# Designing a minibinder against a general stress protein from Bacilli

Target sequence: MADVVVRDFKDRLDNNRLNEKGQTYPHEGLEVTEERKQELRDKGYTAHVADEANDKEDGEEPKEFPFHKGGGHYLLSNGESVKGKDEAIEAEEKLKAGE

Starting binder: PSVSDMMDAVADVLDASEELYDALWDVAEEEGNEVGLEALDAYENNIYSRELVIYVGRVLKRNPEVRRRFVAVPGGEALFRDLVATVDRVDAAS

The two are predicted to dock like this:
Amino acid sequence: MADVVVRDFKDRLDNNRLNEKGQTYPHEGLEVTEERKQELRDKGYTAHVADEANDKEDGEEPKEFPFHKGGGHYLLSNGESVKGKDEAIEAEEKLKAGE
Amino acid sequence: PSVSDMMDAVADVLDASEELYDALWDVAEEEGNEVGLEALDAYENNIYSRELVIYVGRVLKRNPEVRRRFVAVPGGEALFRDLVATVDRVDAAS
């Protein structure tokens, strides 16, 4: 059971293979984790062919805020991103206090 | 070089400089450029996109501080020239 590519991307985990819109992911012979498949769906690069409506749970609830997204950026509980750990902590405390 | 070839090259430059990656992220956040943010996030998760190449090229055309950091990375000056050419083609087509 495979997904379909909906936006072109290169997969660094597959030797920088170019996956073009309309192709099957994973391609024949490639083994990938379910986590990787879900990540690509969540980021909008692939869609699940058999039931596109069922996979809304990935990444929907970080367990703690501010949530480290990478690159020094943090997601707050209100959906905003803030650069800097200390700044993100202060912003999240303000959100909790001023609600 | 094609946009696909530049995906690899842009990723290599960003791999070499976390400071540059952080600067590109800051620009996207300050401008409210969600496409740029999504492209950078994808790069960090081993997904290279056309949007990353275009975003980086556009920032480099208009932001001298980020451009200076980019061209300081080995191979960055040559890639910068290719990125500008690519953005010019995209802009001319719009």
């Amino acid at each position: 059971m495979a997904d379909v590519v909906v936006r072109d991307f290169k997969d660094r985990l597959d030797n920088n293979r170019l996956n073009e819109k309309g192709q099957t992911y994973p391609h024949e012979g490639l083994e990938v984790t379910e986590e990787r498949k879900q990540e690509l769906r969540d980021k909008g690069y692939t869609a699940h062919v058999a039931d596109e409506a069922n996979d809304k749970e990935d990444g929907e609830e970080p367990k703690e805020f501010p949530f480290h997204k990478g690159g020094g950026h943090y997601l707050l509980s209100n959906g905003e991103s803030v650069k800097g750990k200390d700044e993100a902590i202060e912003a999240e405390e303000k959100l909790k206090a001023g609600e | 070089p094609s946009v696909s070839d530049m995906m690899d090259a842009v990723a290599d430059v960003l791999d070499a400089s976390e400071e540059l990656y952080d600067a590109l992220w800051d620009v996207a956040e300050e401008e409210g450029n969600e496409v740029g943010l999504e492209a950078l996030d994808a790069y960090e998760n081993n997904i290279y996109s056309r949007e990353l190449v275009i975003y980086v090229g556009r920032v480099l055309k208009r932001n001298p501080e980020v451009r200076r950091r980019f061209v300081a990375v080995p191979g960055g000056e040559a890639l910068f020239r290719d990125l500008v050419a690519t953005v010019d083609r995209v802009d001319a087509a719009s």

All structures and binding changes here are computed predictions, not measurements.

## Variant 1

Problem: Binder Asn45 lies against target Glu39 and Lys43, and Tyr48 touches target Lys10 and hydrogen-bonds to Arg12. Do N45H and Y48V improve predicted binding over the starting design?

Solution: Yes, predicted binding improves, and this becomes the running best. His45 preserves the old contacts. Val48 gives up the side-chain hydrogen bond but keeps a backbone bond to target Lys10, while binder Asp12 gains a salt bridge to target Arg12. Neither mutation can be credited alone.

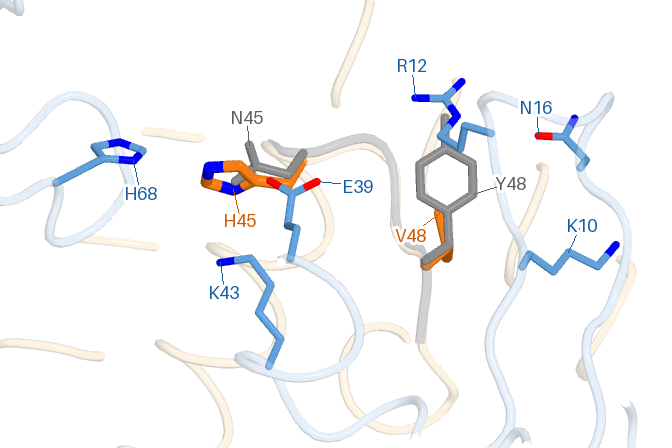
N45H and Y48V near target Lys10, Arg12, Glu39 and Lys43, with old side chains gray, new ones orange and target residues blue. Each close-up shows one of several predicted models, with close polar atoms joined by dashes; a bond that most other predictions lack is treated as absent in the text.

## Variant 2

Problem: Say we engineer I47V and V48R into the binder loop, where Ile47 nestles against target Phe9, Leu40 and Tyr45, and Val48 meets target Arg12. Is a gain, a loss or no real change predicted?

Solution: A predicted loss. The shorter Val47 no longer reaches target Leu40. Arg48 hydrogen-bonds to target Asn16 but brings positive charge near Arg12, which probably repels it.

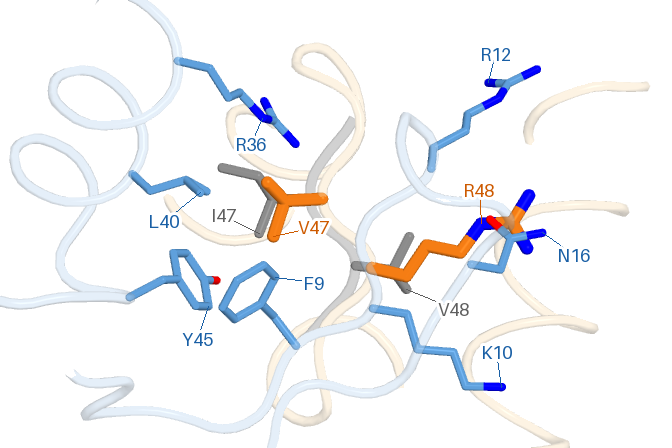
I47V and V48R near target Phe9, Arg12, Asn16 and Leu40.

## Variant 3

Problem: Binder Ser4 hydrogen-bonds to target Lys10, Asp8 forms a salt bridge with that lysine, and Val48 touches target Arg12. What is the expected outcome of S4W, D8T and V48A?

Solution: Probably diminished binding. Trp4 reaches target Asp8 and Leu18, and Ala48 keeps its contacts, but target Lys10 loses the serine's side-chain bond and the salt bridge. Added surface seems a poor substitute for these polar partners.

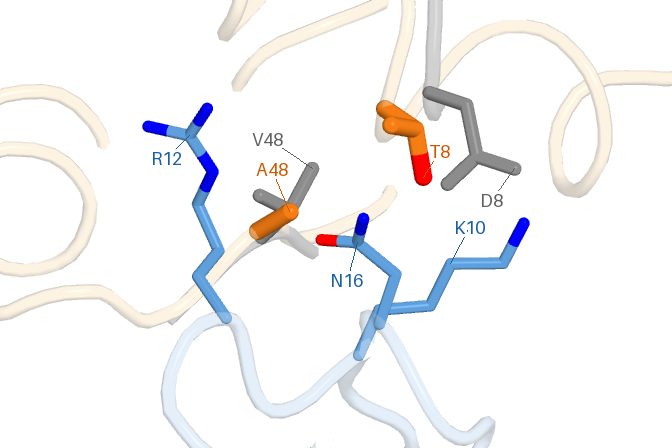
V48A and D8T near target Lys10, Arg12 and Asn16.

## Variant 4

Problem: In the binder loop, Asn46 makes backbone hydrogen bonds with target Arg12 and Arg36, and Ser49 touches target Tyr45. Do N46M and S49M improve predicted binding over the running best?

Solution: No, predicted binding falls sharply, and the binder cannot be placed reliably. A long methionine may crowd the loop at either position.

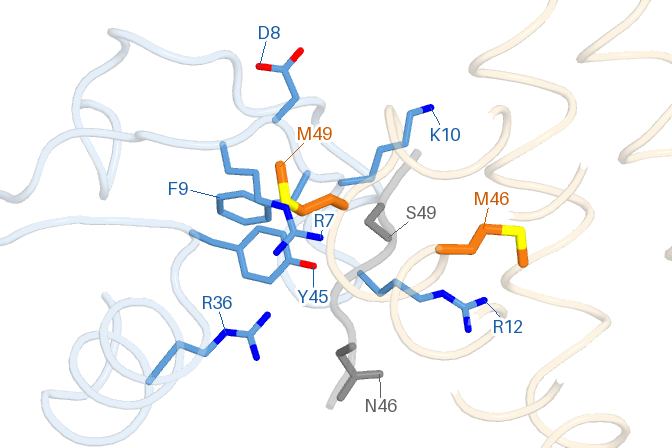
N46M and S49M overlaid on the earlier pose, near target Arg12, Arg36 and Tyr45.

## Variant 5

Problem: Binder Asp8 pairs with target Lys10, Glu44 bonds to the backbone of target Gly71, and His45 meets target Glu39 and Lys43. Would D8Q, E44A and H45F bring a predicted gain, loss or no real change?

Solution: A predicted loss. Phe45 adds target His68, but Ala44 has no lasting contact. Both Gln8 and binder Ser4 let go of target Lys10, a likely cost.

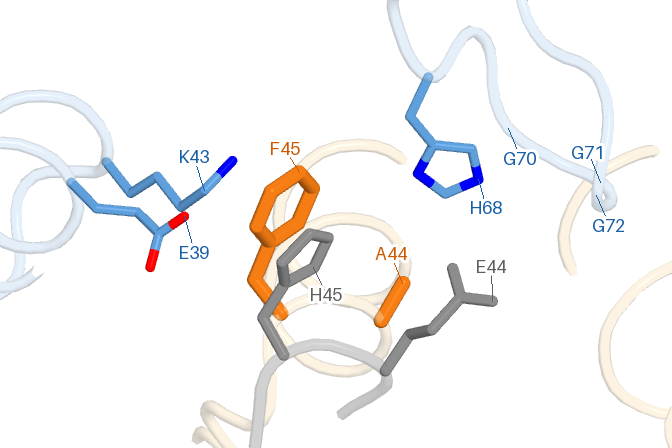
H45F and E44A near target Glu39, Lys43, His68 and Gly71.

## Variant 6

Problem: Binder Asp41 forms a salt bridge with target Lys43, and Ile47 sits among target Phe9, Leu40 and Tyr45. What is the expected outcome of D41Q and I47E?

Solution: Probably much weaker binding, with no dependable modelled complex. Burying a charge among hydrophobic side chains is likely costly, and neutral Gln41 cannot form a salt bridge.

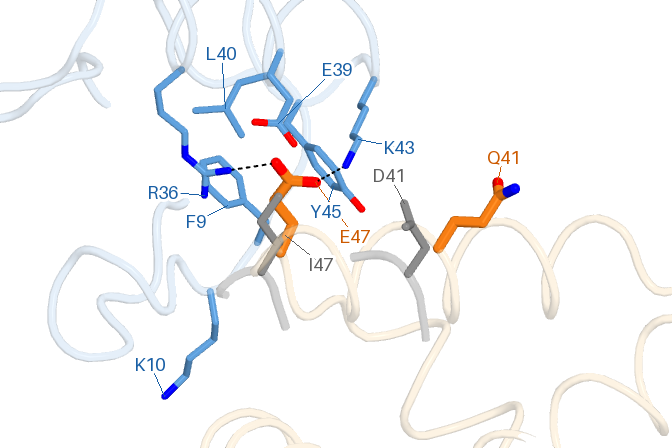
I47E and D41Q near target Phe9, Leu40, Lys43 and Tyr45.

## Variant 7

Problem: On binder helix 3, Glu38 pairs with target Arg7, and Ala42 rests against target Tyr45. Do E38D and A42W improve predicted binding over the running best?

Solution: No, predicted binding declines steeply. Trp42 contacts target Glu39, Leu40, Lys43 and Tyr45. Asp38 switches to target Lys43, which binder Asp41 releases. The large ring may force the helix to sit differently.

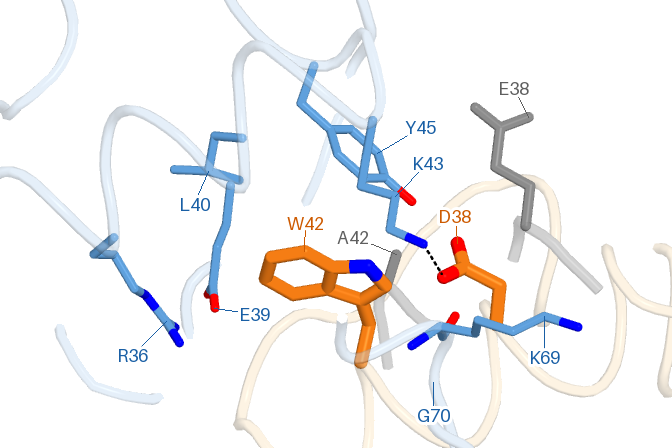
A42W and E38D near target Glu39, Leu40, Lys43 and Tyr45.

## Variant 8

Problem: On binder helix 1, Met7 and Asp8 contact target Lys10, while Ala11 touches target Arg12. Would M7I, D8S and A11Y bring a predicted gain, loss or no real change?

Solution: A large predicted loss. Tyr11 still meets target Arg12, but Ile7 loses contact and Ser8 only grazes target Asn16. With Ser4's bonds also gone, the helix appears to lose its hold on target Lys10.

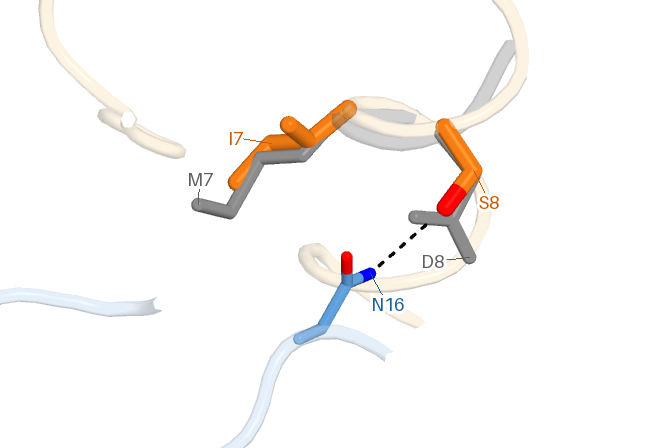
D8S and M7I near target Asn16, with the old binder overlaid on the new pose.

## Variant 9

Problem: Binder Asp8 forms a salt bridge with target Lys10, and Arg50, on helix 4, forms one with target Asp8. What is the expected outcome of D8Y and R50K?

Solution: Probably much weaker binding. Lys50 preserves its salt bridge. Tyr8 contacts target Lys10 and Asn16 but has no charge, and binder Ser4 and Met7 leave that lysine, making D8Y the likelier cause.

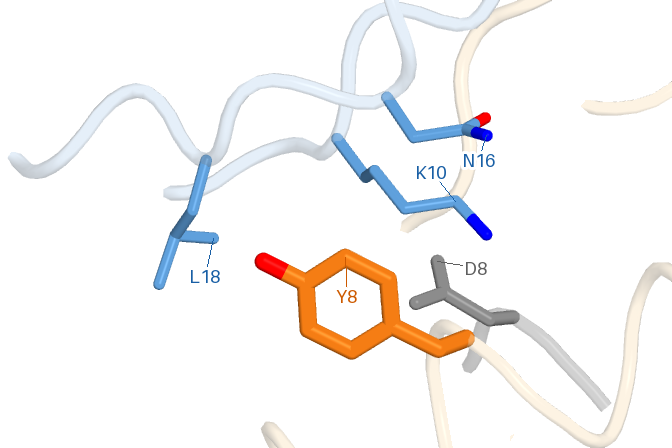
D8Y near target Lys10, Asn16 and Leu18.

## Variant 10

Problem: Binder Asn46 makes backbone bonds with target Arg12 and Arg36, Ile47 meets target Phe9, Leu40 and Tyr45, and Arg50 pairs with target Asp8. Do N46S, I47L and R50A improve predicted binding over the running best?

Solution: No, predicted binding is on a par, and the running best stays. Ser46 retains the backbone bonds, and Leu47 keeps the hydrophobic contacts while adding target Arg36. Ala50 loses the salt bridge, which may be dispensable or offset by the other mutations.

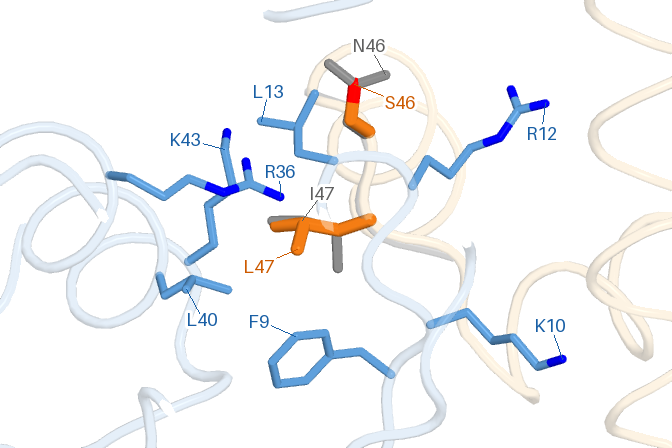
I47L and N46S near target Phe9, Arg12, Arg36 and Leu40.

## Variant 11

Problem: Binder Asp15 pairs with target Arg12, Trp25 covers target Gly70, Gly71 and His73, and Ala42 touches target Tyr45. Would D15E, W25Y and A42L bring a predicted gain, loss or no real change?

Solution: A large predicted loss. Glu15 keeps the salt bridge, and Tyr25 loses target His73. Leu42 adds target Lys43, while binder Ser49 leaves target Tyr45. As in variant 7, bulk at binder position 42 is a suspect.

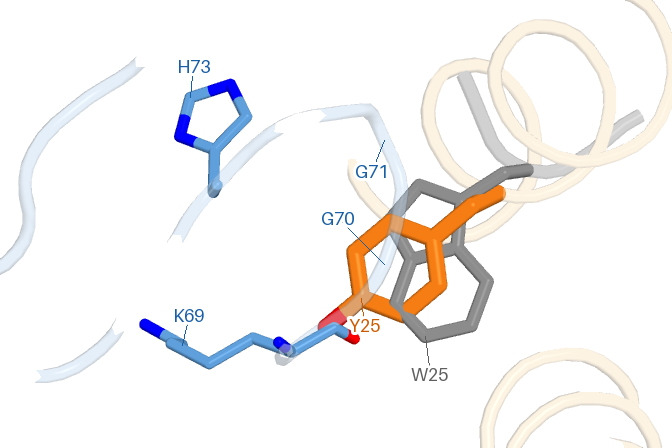
W25Y near target Gly70, Gly71 and His73.

## Variant 12

Problem: Binder Met7 lies against target Lys10, and Asp8 balances that lysine's charge. What is the expected outcome of M7Y and D8M?

Solution: Probably diminished binding. Tyr7 adds target Phe9 and Leu18, and Met8 adds target Arg12 and Asn16. However, the salt bridges from binder positions 8 and 12 disappear, suggesting that this positive patch values charge over coverage.

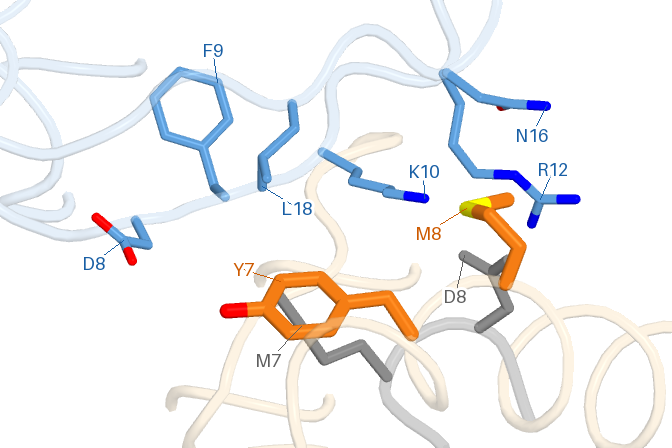
M7Y and D8M near target Phe9, Lys10, Arg12, Asn16 and Leu18.

## Variant 13

Problem: Binder Ser4 and Asp8 hold target Lys10, and Asp15 pairs with target Arg12. Do S4F, D8P and D15E improve predicted binding over the running best?

Solution: No, predicted binding declines. Glu15 keeps its salt bridge, and Phe4 reaches target Asp8 and Leu18. Target Lys10 again loses its polar side-chain partners, and proline may also distort helix 1.

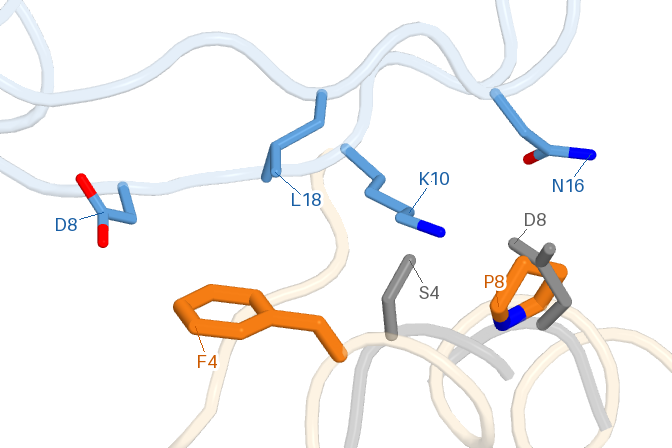
S4F and D8P near target Asp8, Lys10, Asn16 and Leu18.

## Variant 14

Problem: Binder Asp12 forms a salt bridge with target Arg12, while Arg69 and Thr86, on helices 5 and 6, have no stable target contact. Would D12N, R69M and T86Y bring a predicted gain, loss or no real change?

Solution: A predicted gain, and this becomes the running best. Asn12 hydrogen-bonds to target Arg12, Met69 and Tyr86 stay off the interface, and binder Tyr21 and Glu44 release target Gly71. These contacts do not explain the improvement, and no mutation is tested alone.

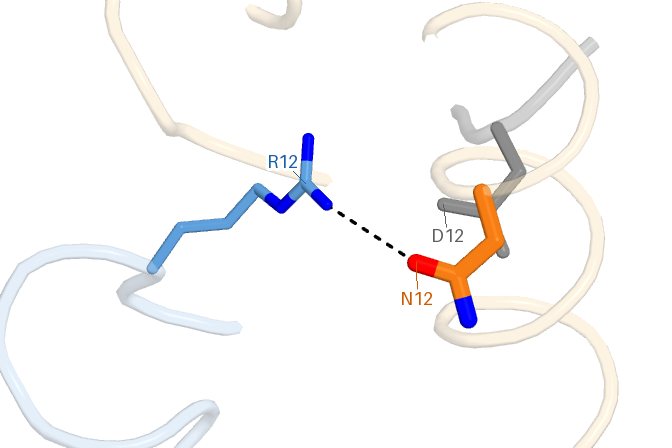
D12N beside target Arg12.

## Variant 15

Problem: Binder Asp8 pairs with target Lys10 and touches Asn16, while Ser49 sits against target Tyr45. What is the expected outcome of D8K and S49Y?

Solution: Probably much weaker binding, with no reliable placement of the binder. Lys8 would face a like charge, and Tyr49 may be too large for the loop, as Met49 may be in variant 4.

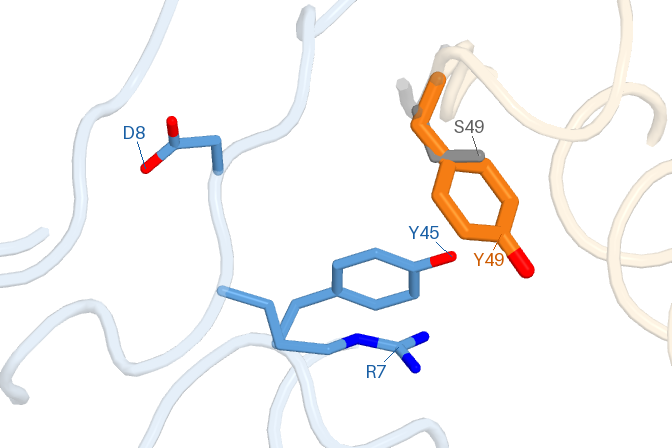
S49Y near target Arg7, Asp8 and Tyr45.

## Variant 16

Problem: Binder Met7 contacts target Phe9 and Lys10, Glu38 pairs with target Arg7, and Tyr43 brushes target Arg12. Do M7W, E38Q and Y43Q improve predicted binding over the running best?

Solution: No, predicted binding declines. Trp7 adds target Asp8 and Leu18, and Gln43 remains marginal. Neutral Gln38 loses the salt bridge, which may outweigh the added surface.

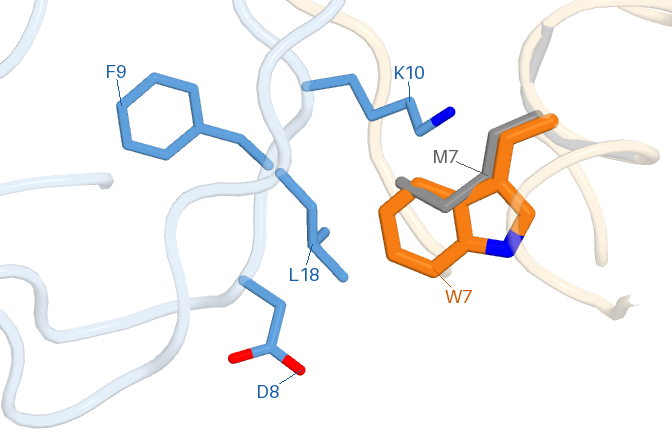
M7W near target Asp8, Phe9, Lys10 and Leu18, with the old binder overlaid on the new pose.

## Variant 17

Problem: Binder Glu29 has no persistent target contact, while Asn46 touches target Leu13 and makes backbone bonds with Arg12 and Arg36. Would E29Q and N46E bring a predicted gain, loss or no real change?

Solution: No real predicted change, so the running best stays. Gln29 remains unengaged, and Glu46 preserves the old contacts, although binder Asn12 loses its hydrogen bond. As in variant 10, position 46 seems to work mainly through its backbone.

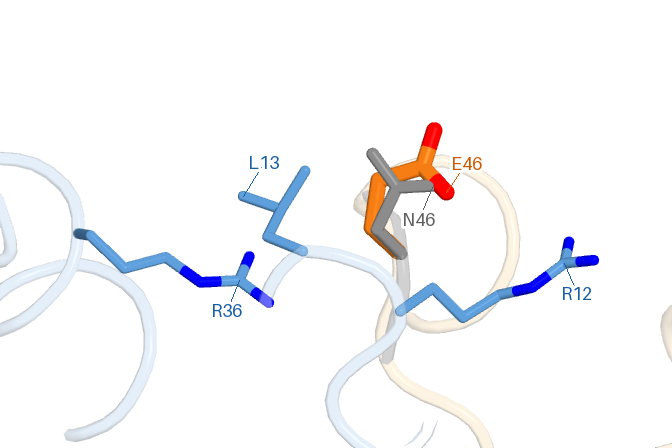
N46E near target Arg12, Leu13 and Arg36, with the old binder overlaid on the new pose.

## Variant 18

Problem: Binder His45 meets target Glu39 and Lys43, and Ile47 contacts target Phe9, Arg36, Leu40 and Tyr45. What is the expected outcome of H45F and I47V?

Solution: Probably diminished binding. Phe45 again adds target His68, but Val47 falls short of target Arg36 and Leu40. Valine probably underfills the site, though phenylalanine may also suit its charged neighbours less well than histidine.

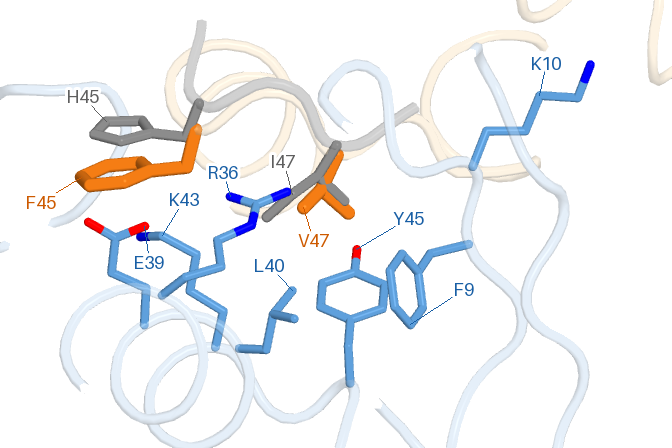
H45F and I47V near target Arg36, Glu39, Leu40 and Lys43.

## Variant 19

Problem: Binder Ala42 touches target Tyr45, while Glu44 now has no lasting target contact. Do A42M and E44D improve predicted binding over the running best?

Solution: No, predicted binding drops sharply. Asp44 stays unengaged. Met42 reaches target Lys43, but binder His45 loses that residue and Asn46 loses its backbone bond to target Arg36. Extra bulk at position 42 probably displaces the neighbouring loop.

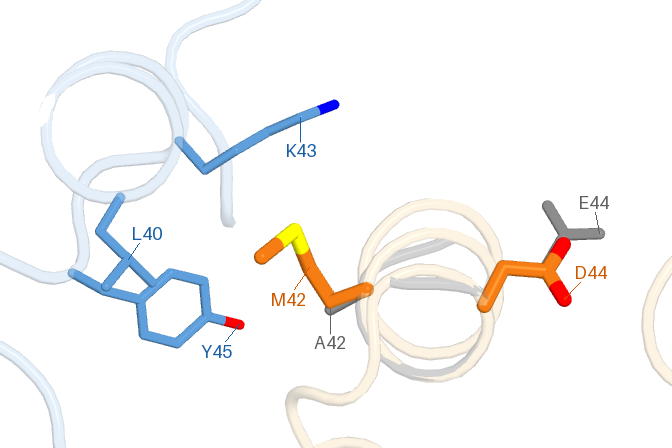
A42M and E44D near target Leu40, Lys43 and Tyr45, with the old binder overlaid on the new pose.

## The best design and what the target wants

Variant 14 is the best overall, carrying D12N, N45H, Y48V, R69M and T86Y. Its modelled interface is confident, and its predicted binding is far better than the starting design's.

Final binder: PSVSDMMDAVANVLDASEELYDALWDVAEEEGNEVGLEALDAYEHNIVSRELVIYVGRVLKRNPEVRRMFVAVPGGEALFRDLVAYVDRVDAAS

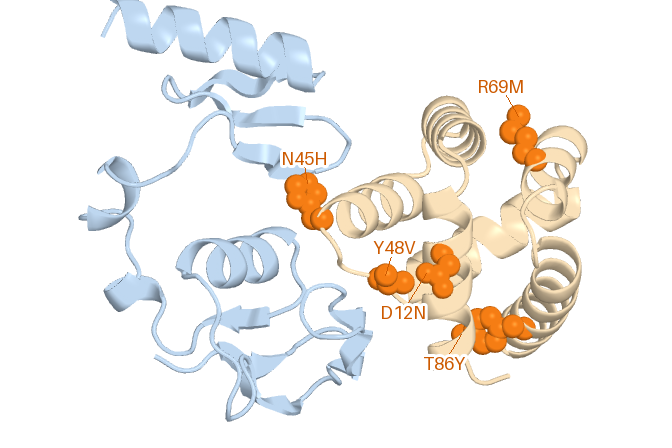
The final complex, with the target pale blue, the binder pale orange and side chains that differ from the start as orange spheres.

Because mutations come in groups, the preferences of individual positions are inferences. The predictions favor a binder loop whose backbone bonds to target Lys10, Arg12 and Arg36, with isoleucine or leucine at position 47 against target Phe9, Leu40 and Tyr45. Binder His45 and Val48 suit the flanks, and position 46 tolerates asparagine, serine or glutamate.

They also favor polar and acidic partners for the target's positive charges. Binder Ser4 and Asp8, supported by Met7, hold target Lys10, and every variant replacing that aspartate fares worse. The best design also pairs binder Asn12 and Asp15 with target Arg12, Glu38 and Glu51 with target Arg7, and Asp41 with target Lys43.

Small side chains, Ala42 and Ser49, are favored beside target Tyr45. The predictions argue against bulk at those binder positions, valine or a charge at 47, positive charge at 8 or 48, and large aromatics at 4 or 7, even when they touch more of the target.